Substitutions in a nanobody against an archaeal Alba-like protein

The target is a DNA/RNA-binding protein Alba-like domain-containing protein from a Thermoprotei archaeon.

Target sequence: MNAEERCVVYVGGKALARYVLALLYKFNVEGCGGVDVVARGAYVYRAVSAVVAFLQLMGRGYAAVDVRIGTVALRSSSDERRVSKISIRVERMDVVP

Starting nanobody, numbered sequentially along the chain: QVQLVESGGGLVQPGGSLRLSCAASGFTVDSYNMAWFRQAPGKEREGVSWLKSGSDSTTYVDSVKDRFTISRHNANNTVYLQMNMLKPEDTAIYYCAANNNFTISSREILYDYWGQGTQVTVSS

Nothing here was measured: every structure and every effect on binding is a model's prediction.

1. Does N101G + I109R, in the binder's CDR3, improve predicted affinity? No, it drops sharply. In the parent sequence, N101 hydrogen-bonds to target R68 through its backbone and also bonds to K85, while I109 rests against target Y10. The variant cannot be placed reliably. Glycine removes an amide and loosens the loop, a plausible cause, but the two substitutions are not separated here.

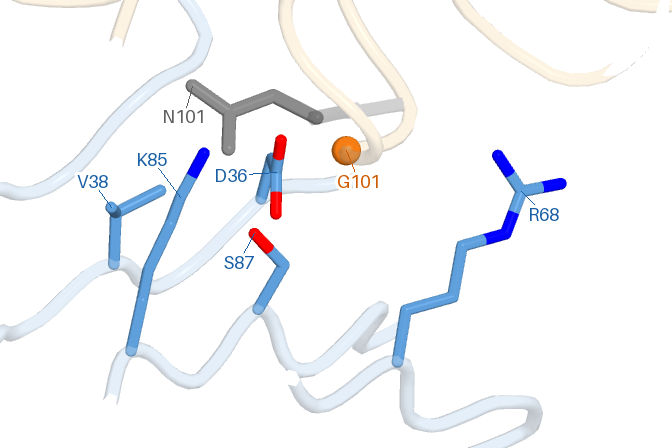
N101G near target R68, K85 and S87, with the old side chain gray, the new one orange and target residues blue. These views use one predicted model apiece and draw its polar contacts as dashes; the text follows the consensus of the predictions, so the two can differ.

2. What does N101Y + T103H do to predicted affinity? It reduces it greatly. Binder N101 bonds to target R68 and K85, and T103 lies against E4 in a target helix. With rings replacing both small polar side chains, no dependable pose emerges. Crowding may be responsible, at either position.

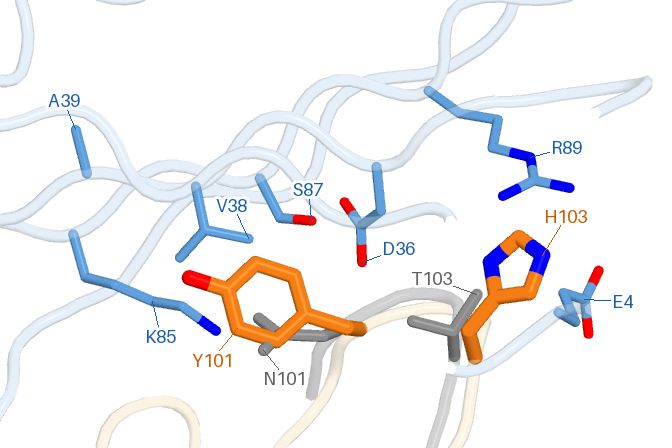
N101Y + T103H laid onto the parent's pose, near target E4, D36, V38 and K85.

3. Relative to the parent sequence, would R107E + Y113L be expected to raise or lower binding? Raise it, most likely. Binder R107 only grazes target V8 and Y10, and E107 makes no lasting contact. At binder position 113, tyrosine's hydrogen bond to the target T71 backbone gives way to leucine lying against A73. A compact hydrophobic group may suit that small methyl side chain, though the charge reversal could also contribute. Both substitutions are carried forward.

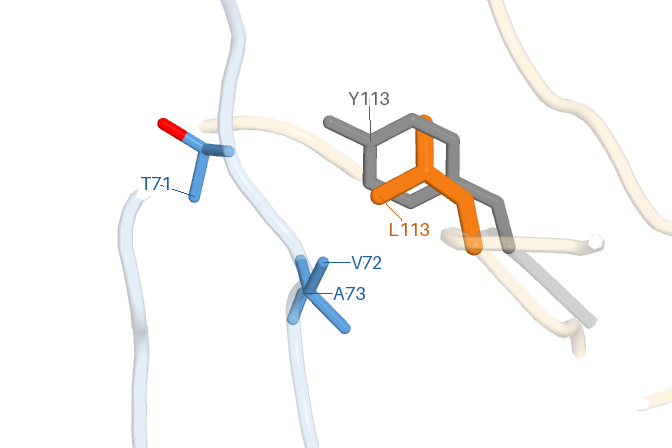
Y113L beside target T71, V72 and A73.

4. Would you expect S105T + I109R to help the binder engage the target? Yes, it should help. Binder T105 brushes target M1 and E5, little more than serine did. R109 keeps isoleucine's contact with target Y10 and its backbone bond to R40, and arginine can lie favorably along an aromatic ring. Elsewhere, binder V2 gains contact with target T71, and binder N100 with target R68. Neither substitution can take sole credit, but N101G now looks the likelier culprit in variant 1. Both join the parent sequence.

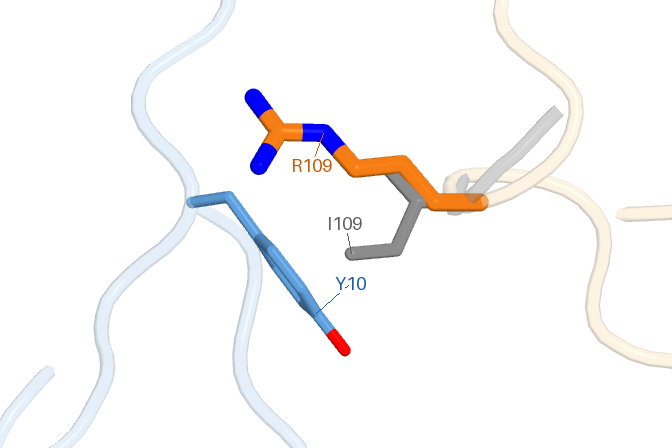
I109R beside target Y10.

5. Does T103Y improve predicted affinity? No, it falls steeply. Binder T103 touches target E4 and, in the current parent, hydrogen-bonds to D36 through both backbone and side chain. Tyrosine touches target E4, G34 and D36 but loses those bonds, and binder N100 no longer nestles against target R68. A short hydroxyl-bearing side chain seems to serve this acidic spot better than a large ring.

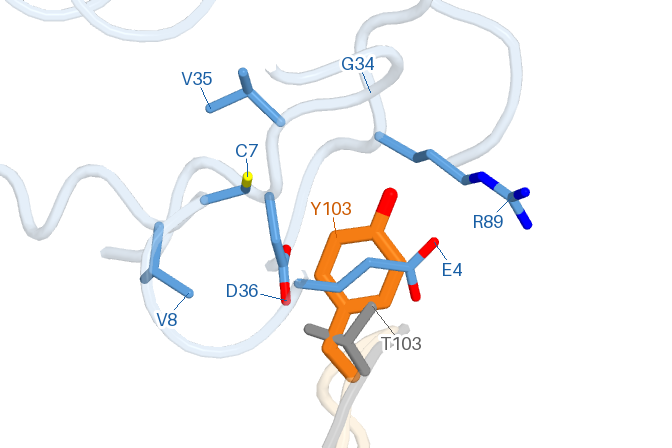
T103Y among target E4, G34 and D36.

6. What does N101D do to predicted affinity? It reduces it severely. The binder's asparagine bonds to target R68 and K85, so aspartate might seem a good match for those positive residues, yet no convincing complex forms. Aspartate cannot donate a side-chain hydrogen bond, and it could be repelled by nearby target D36. A need for the neutral amide would also fit the glycine and tyrosine variants.

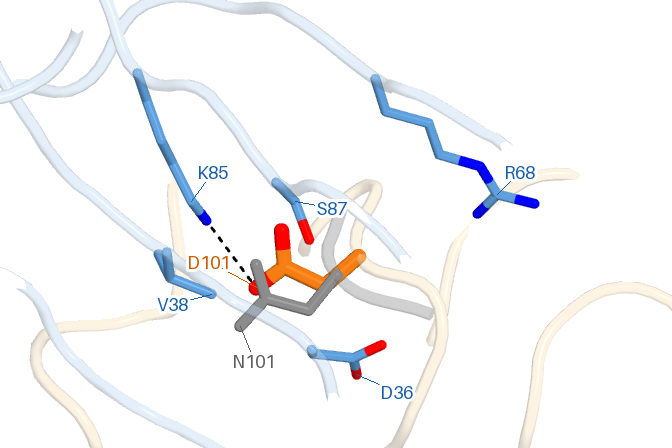
N101D near target D36, R68, K85 and S87.

7. Would S106G be expected to raise or lower binding? Lower it, most likely. Binder S106 holds target E5 with backbone and side-chain hydrogen bonds, whereas glycine keeps no stable contact. Binder I104 also leaves target M1, although binder T103 gains contact with target V8. The serine hydroxyl probably helps tether this part of the loop to the helix.

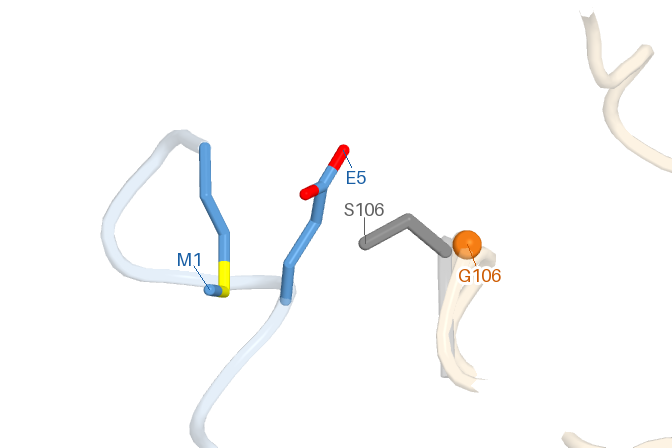
S106G near target M1 and E5.

8. Should N100S help the binder engage the target? No, it should hinder engagement badly. Binder N100 lies against target R68 and hydrogen-bonds to R68, the I69 backbone and K85. With serine, the model finds no trustworthy arrangement. Serine is polar too, but probably too short to bridge these strands as an amide does.

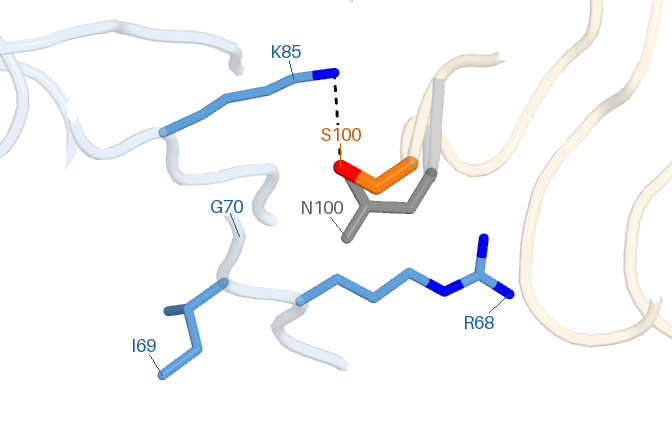
N100S near target R68, I69, G70 and K85.

9. Does L110I + L113I improve predicted affinity? No, it drops. Binder L110 covers target V8 and Y10, while I110 reaches only Y10. Binder I113 retains leucine's contact with target A73, and a new contact between binder T105 and target E5 does not compensate. Isoleucine branches closer to the backbone, which may explain its missing V8, though either substitution could carry the cost.

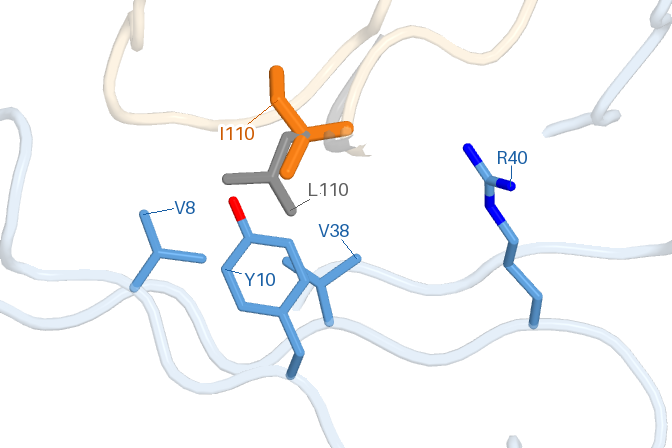
L110I near target V8, Y10, V38 and R40.

10. What does F102I + L110W do to predicted affinity? It reduces it drastically. Binder F102 spreads across the target's sheet, touching D36, D66, V67, R68, S87, I88 and R89, with a backbone bond to D36. Binder L110 covers target V8 and Y10. The variant has no credible pose. Isoleucine may underfill the first site, tryptophan may overfill the second, or both.

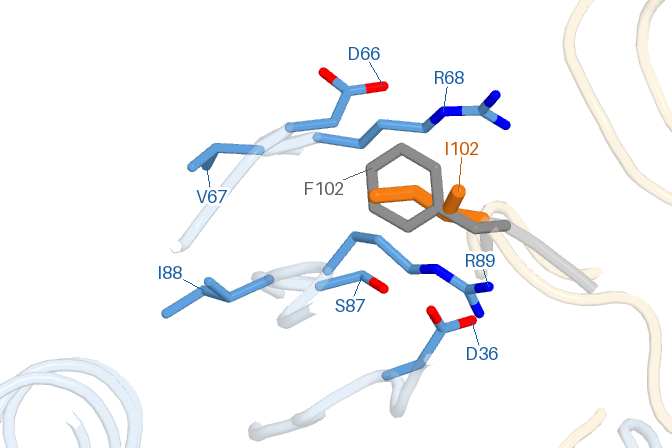
F102I among target D36, D66, R68, S87 and R89.

11. Would Y111H + L113V be expected to raise or lower binding? Neither; it would likely stay about the same. Binder H111 keeps tyrosine's backbone bond to target R40. The shorter V113 only skims target T71 and A73, where leucine sat firmly against A73. Binder V2 loses its bond to target R82, and binder D112 its salt bridge to target R40. These contacts appear dispensable, unless the substitutions offset each other. The parent sequence is retained.

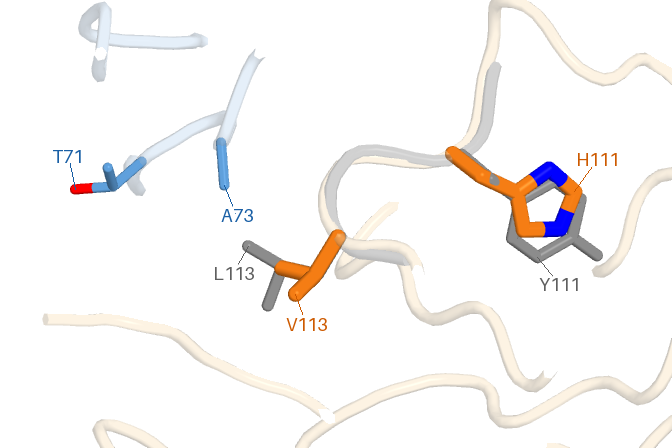
Y111H + L113V, with target T71 and A73.

12. Would you expect N101G + F102L to help engagement? No, it should be a major hindrance. Binder N101's bonds to target R68 and K85 adjoin F102's broad footprint on the sheet, and changing both leaves the binder's placement uncertain. Leucine lacks the flat ring, but N101G also appeared in variant 1, so the cost of F102L alone is unknown.

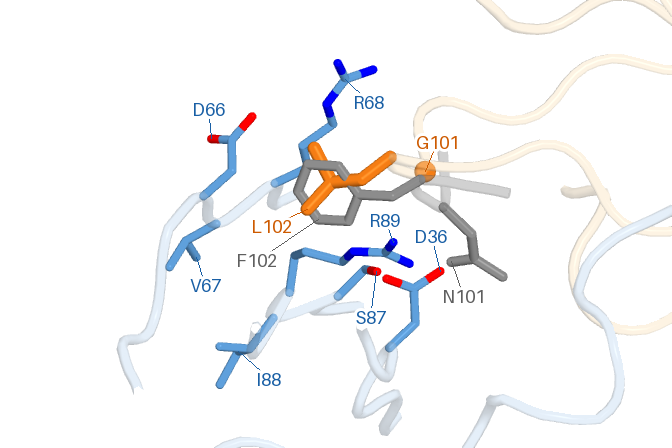
N101G + F102L near target D36, R68, S87 and R89.

13. Does D30E, in the binder's CDR1, improve predicted affinity? No, it holds roughly steady. Neither acid makes a persistent contact with the target, so an extra methylene presumably matters little. Binder L113 loses contact with target A73, a distant change with no evident explanation. The substitution is not kept.

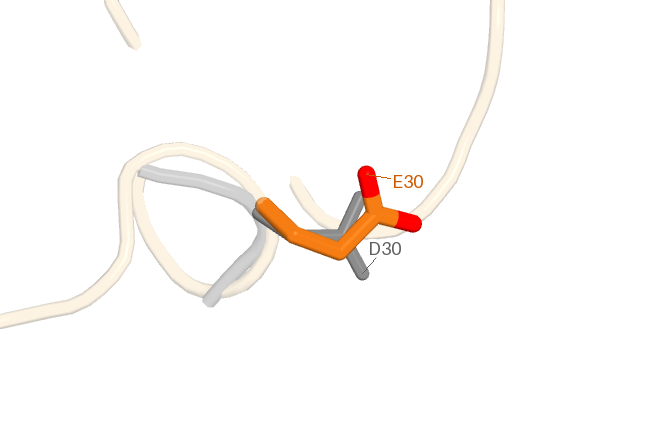
D30E, with no target residue close enough to draw.

14. What does L110A + L113Y do to predicted affinity? It reduces it heavily. Binder A110 still touches target Y10 but no longer V8. Binder Y113 trades contact with target A73 for V72 and hydrogen bonds to T71, while binder E107 gains a bond to target Y10. Meanwhile, binder Q1 and V2 lose contacts with target R82 and T71. The new polar bonds apparently cannot replace the lost packing.

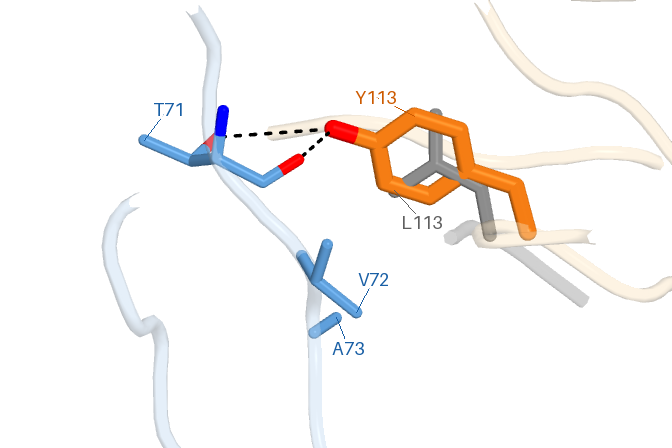
L113Y beside target T71, V72 and A73.

15. Would Y111E be expected to raise or lower binding? Lower it a great deal, most likely. Binder Y111 bonds to target R40 through its backbone, which glutamate could also do, yet no reliable pose is found. The contacts do not explain this. Since histidine was tolerated in variant 11, a ring may support the loop's shape, or negative charge may be unwelcome here.

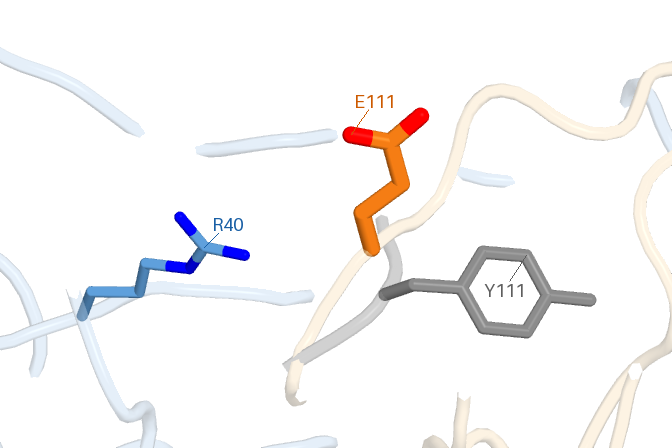
Y111E laid onto the parent's pose, near target R40.

16. Should L113Y alone help the binder engage the target? No, it should hinder engagement. The restored tyrosine touches target A73, as leucine does, and adds hydrogen bonds to T71. However, binder V2 loses contact with target T71, binder N100 its packing against target R68, and binder D112 its salt bridge to target R40. The larger ring may shift its neighbors. The decline is milder than in variant 14, suggesting that L110A added its own cost there.

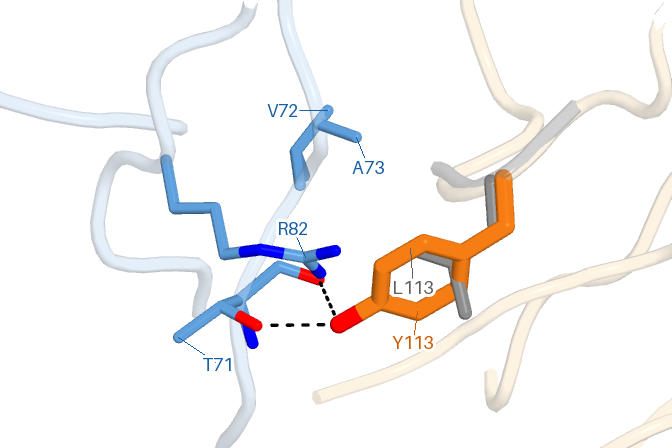
L113Y near target T71, V72, A73 and R82.

17. Does L110F improve predicted affinity? No, it drops. Binder F110 keeps target Y10 but loses V8. Binder R109, Y111 and L113 also lose contacts with target Y10, R40 and A73, respectively, although binder T105 gains one with target E5. Isoleucine and alanine missed V8 too, so leucine's shape seems to matter more than hydrophobicity or size alone.

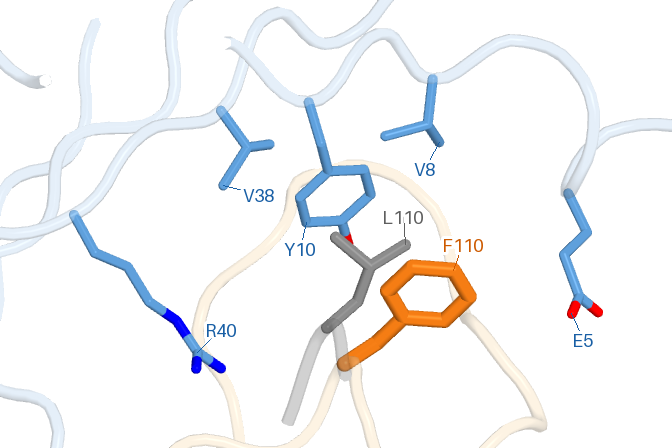
L110F near target V8, Y10, V38 and R40.

18. What does N99D do to predicted affinity? It raises it. Binder N99 only just reaches target K85, and aspartate has no sustained contact. Binder N101 gains a hydrogen bond to target S87, while binder D112 loses its salt bridge to target R40. The benefit may be indirect, through loop shape or longer-range attraction to the basic surface, but the contacts do not settle this. The substitution is kept.

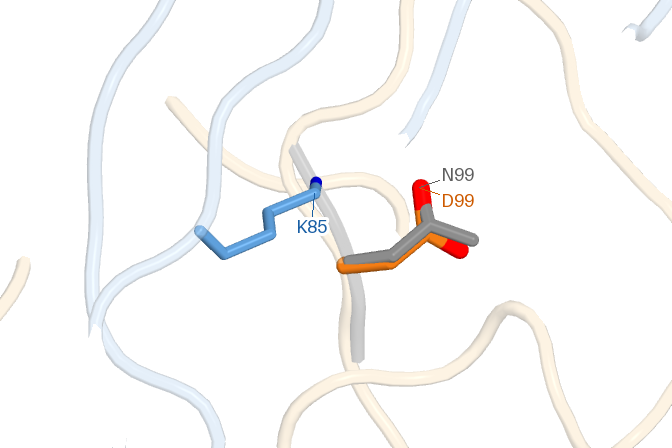
N99D near target K85.

Variant 18 is the best design overall, combining N99D + S105T + R107E + I109R + Y113L. It is predicted to bind far better than the starting nanobody, with moderate confidence in the modelled interface.

Final sequence: QVQLVESGGGLVQPGGSLRLSCAASGFTVDSYNMAWFRQAPGKEREGVSWLKSGSDSTTYVDSVKDRFTISRHNANNTVYLQMNMLKPEDTAIYYCAADNNFTITSEERLYDLWGQGTQVTVSS

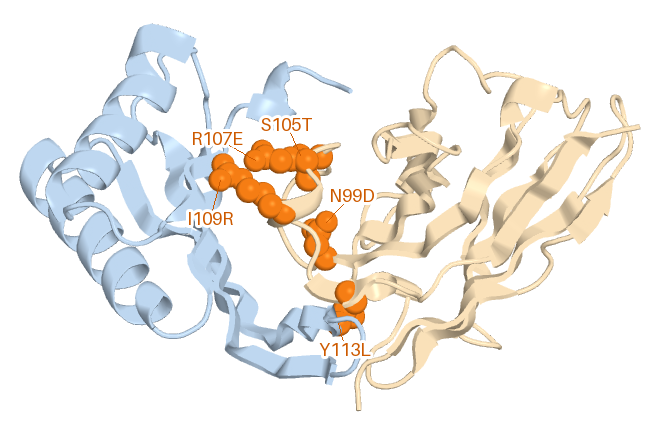
The final complex, with the target pale blue, the binder pale orange and side chains that differ from the start as orange spheres.

The predictions favor a CDR3 laid across the target's sheet, with binder positions 100 to 103 at its core. They favor asparagines at 100 and 101, bonding to target R68, I69, K85 and S87, and a short hydroxyl-bearing residue at 103 for target D36. Phenylalanine at 102 makes the broadest contact, though it was never replaced on its own. Farther along the binder, serine at 106 suits target E5, leucine at 110 fits target V8, Y10 and V38, and a ring at 111 accompanies the backbone bond to target R40. A compact aliphatic residue at 113 suits target A73.

The modelled gains come from around that core: aspartate at binder position 99, and the pairs E107 with L113 and T105 with R109. The predictions argue against shortening or charging the core amides, putting bulky rings at 103 or 110, removing the hydroxyl at 106, or placing an acid at 101 or 111 merely because a positive target residue lies nearby.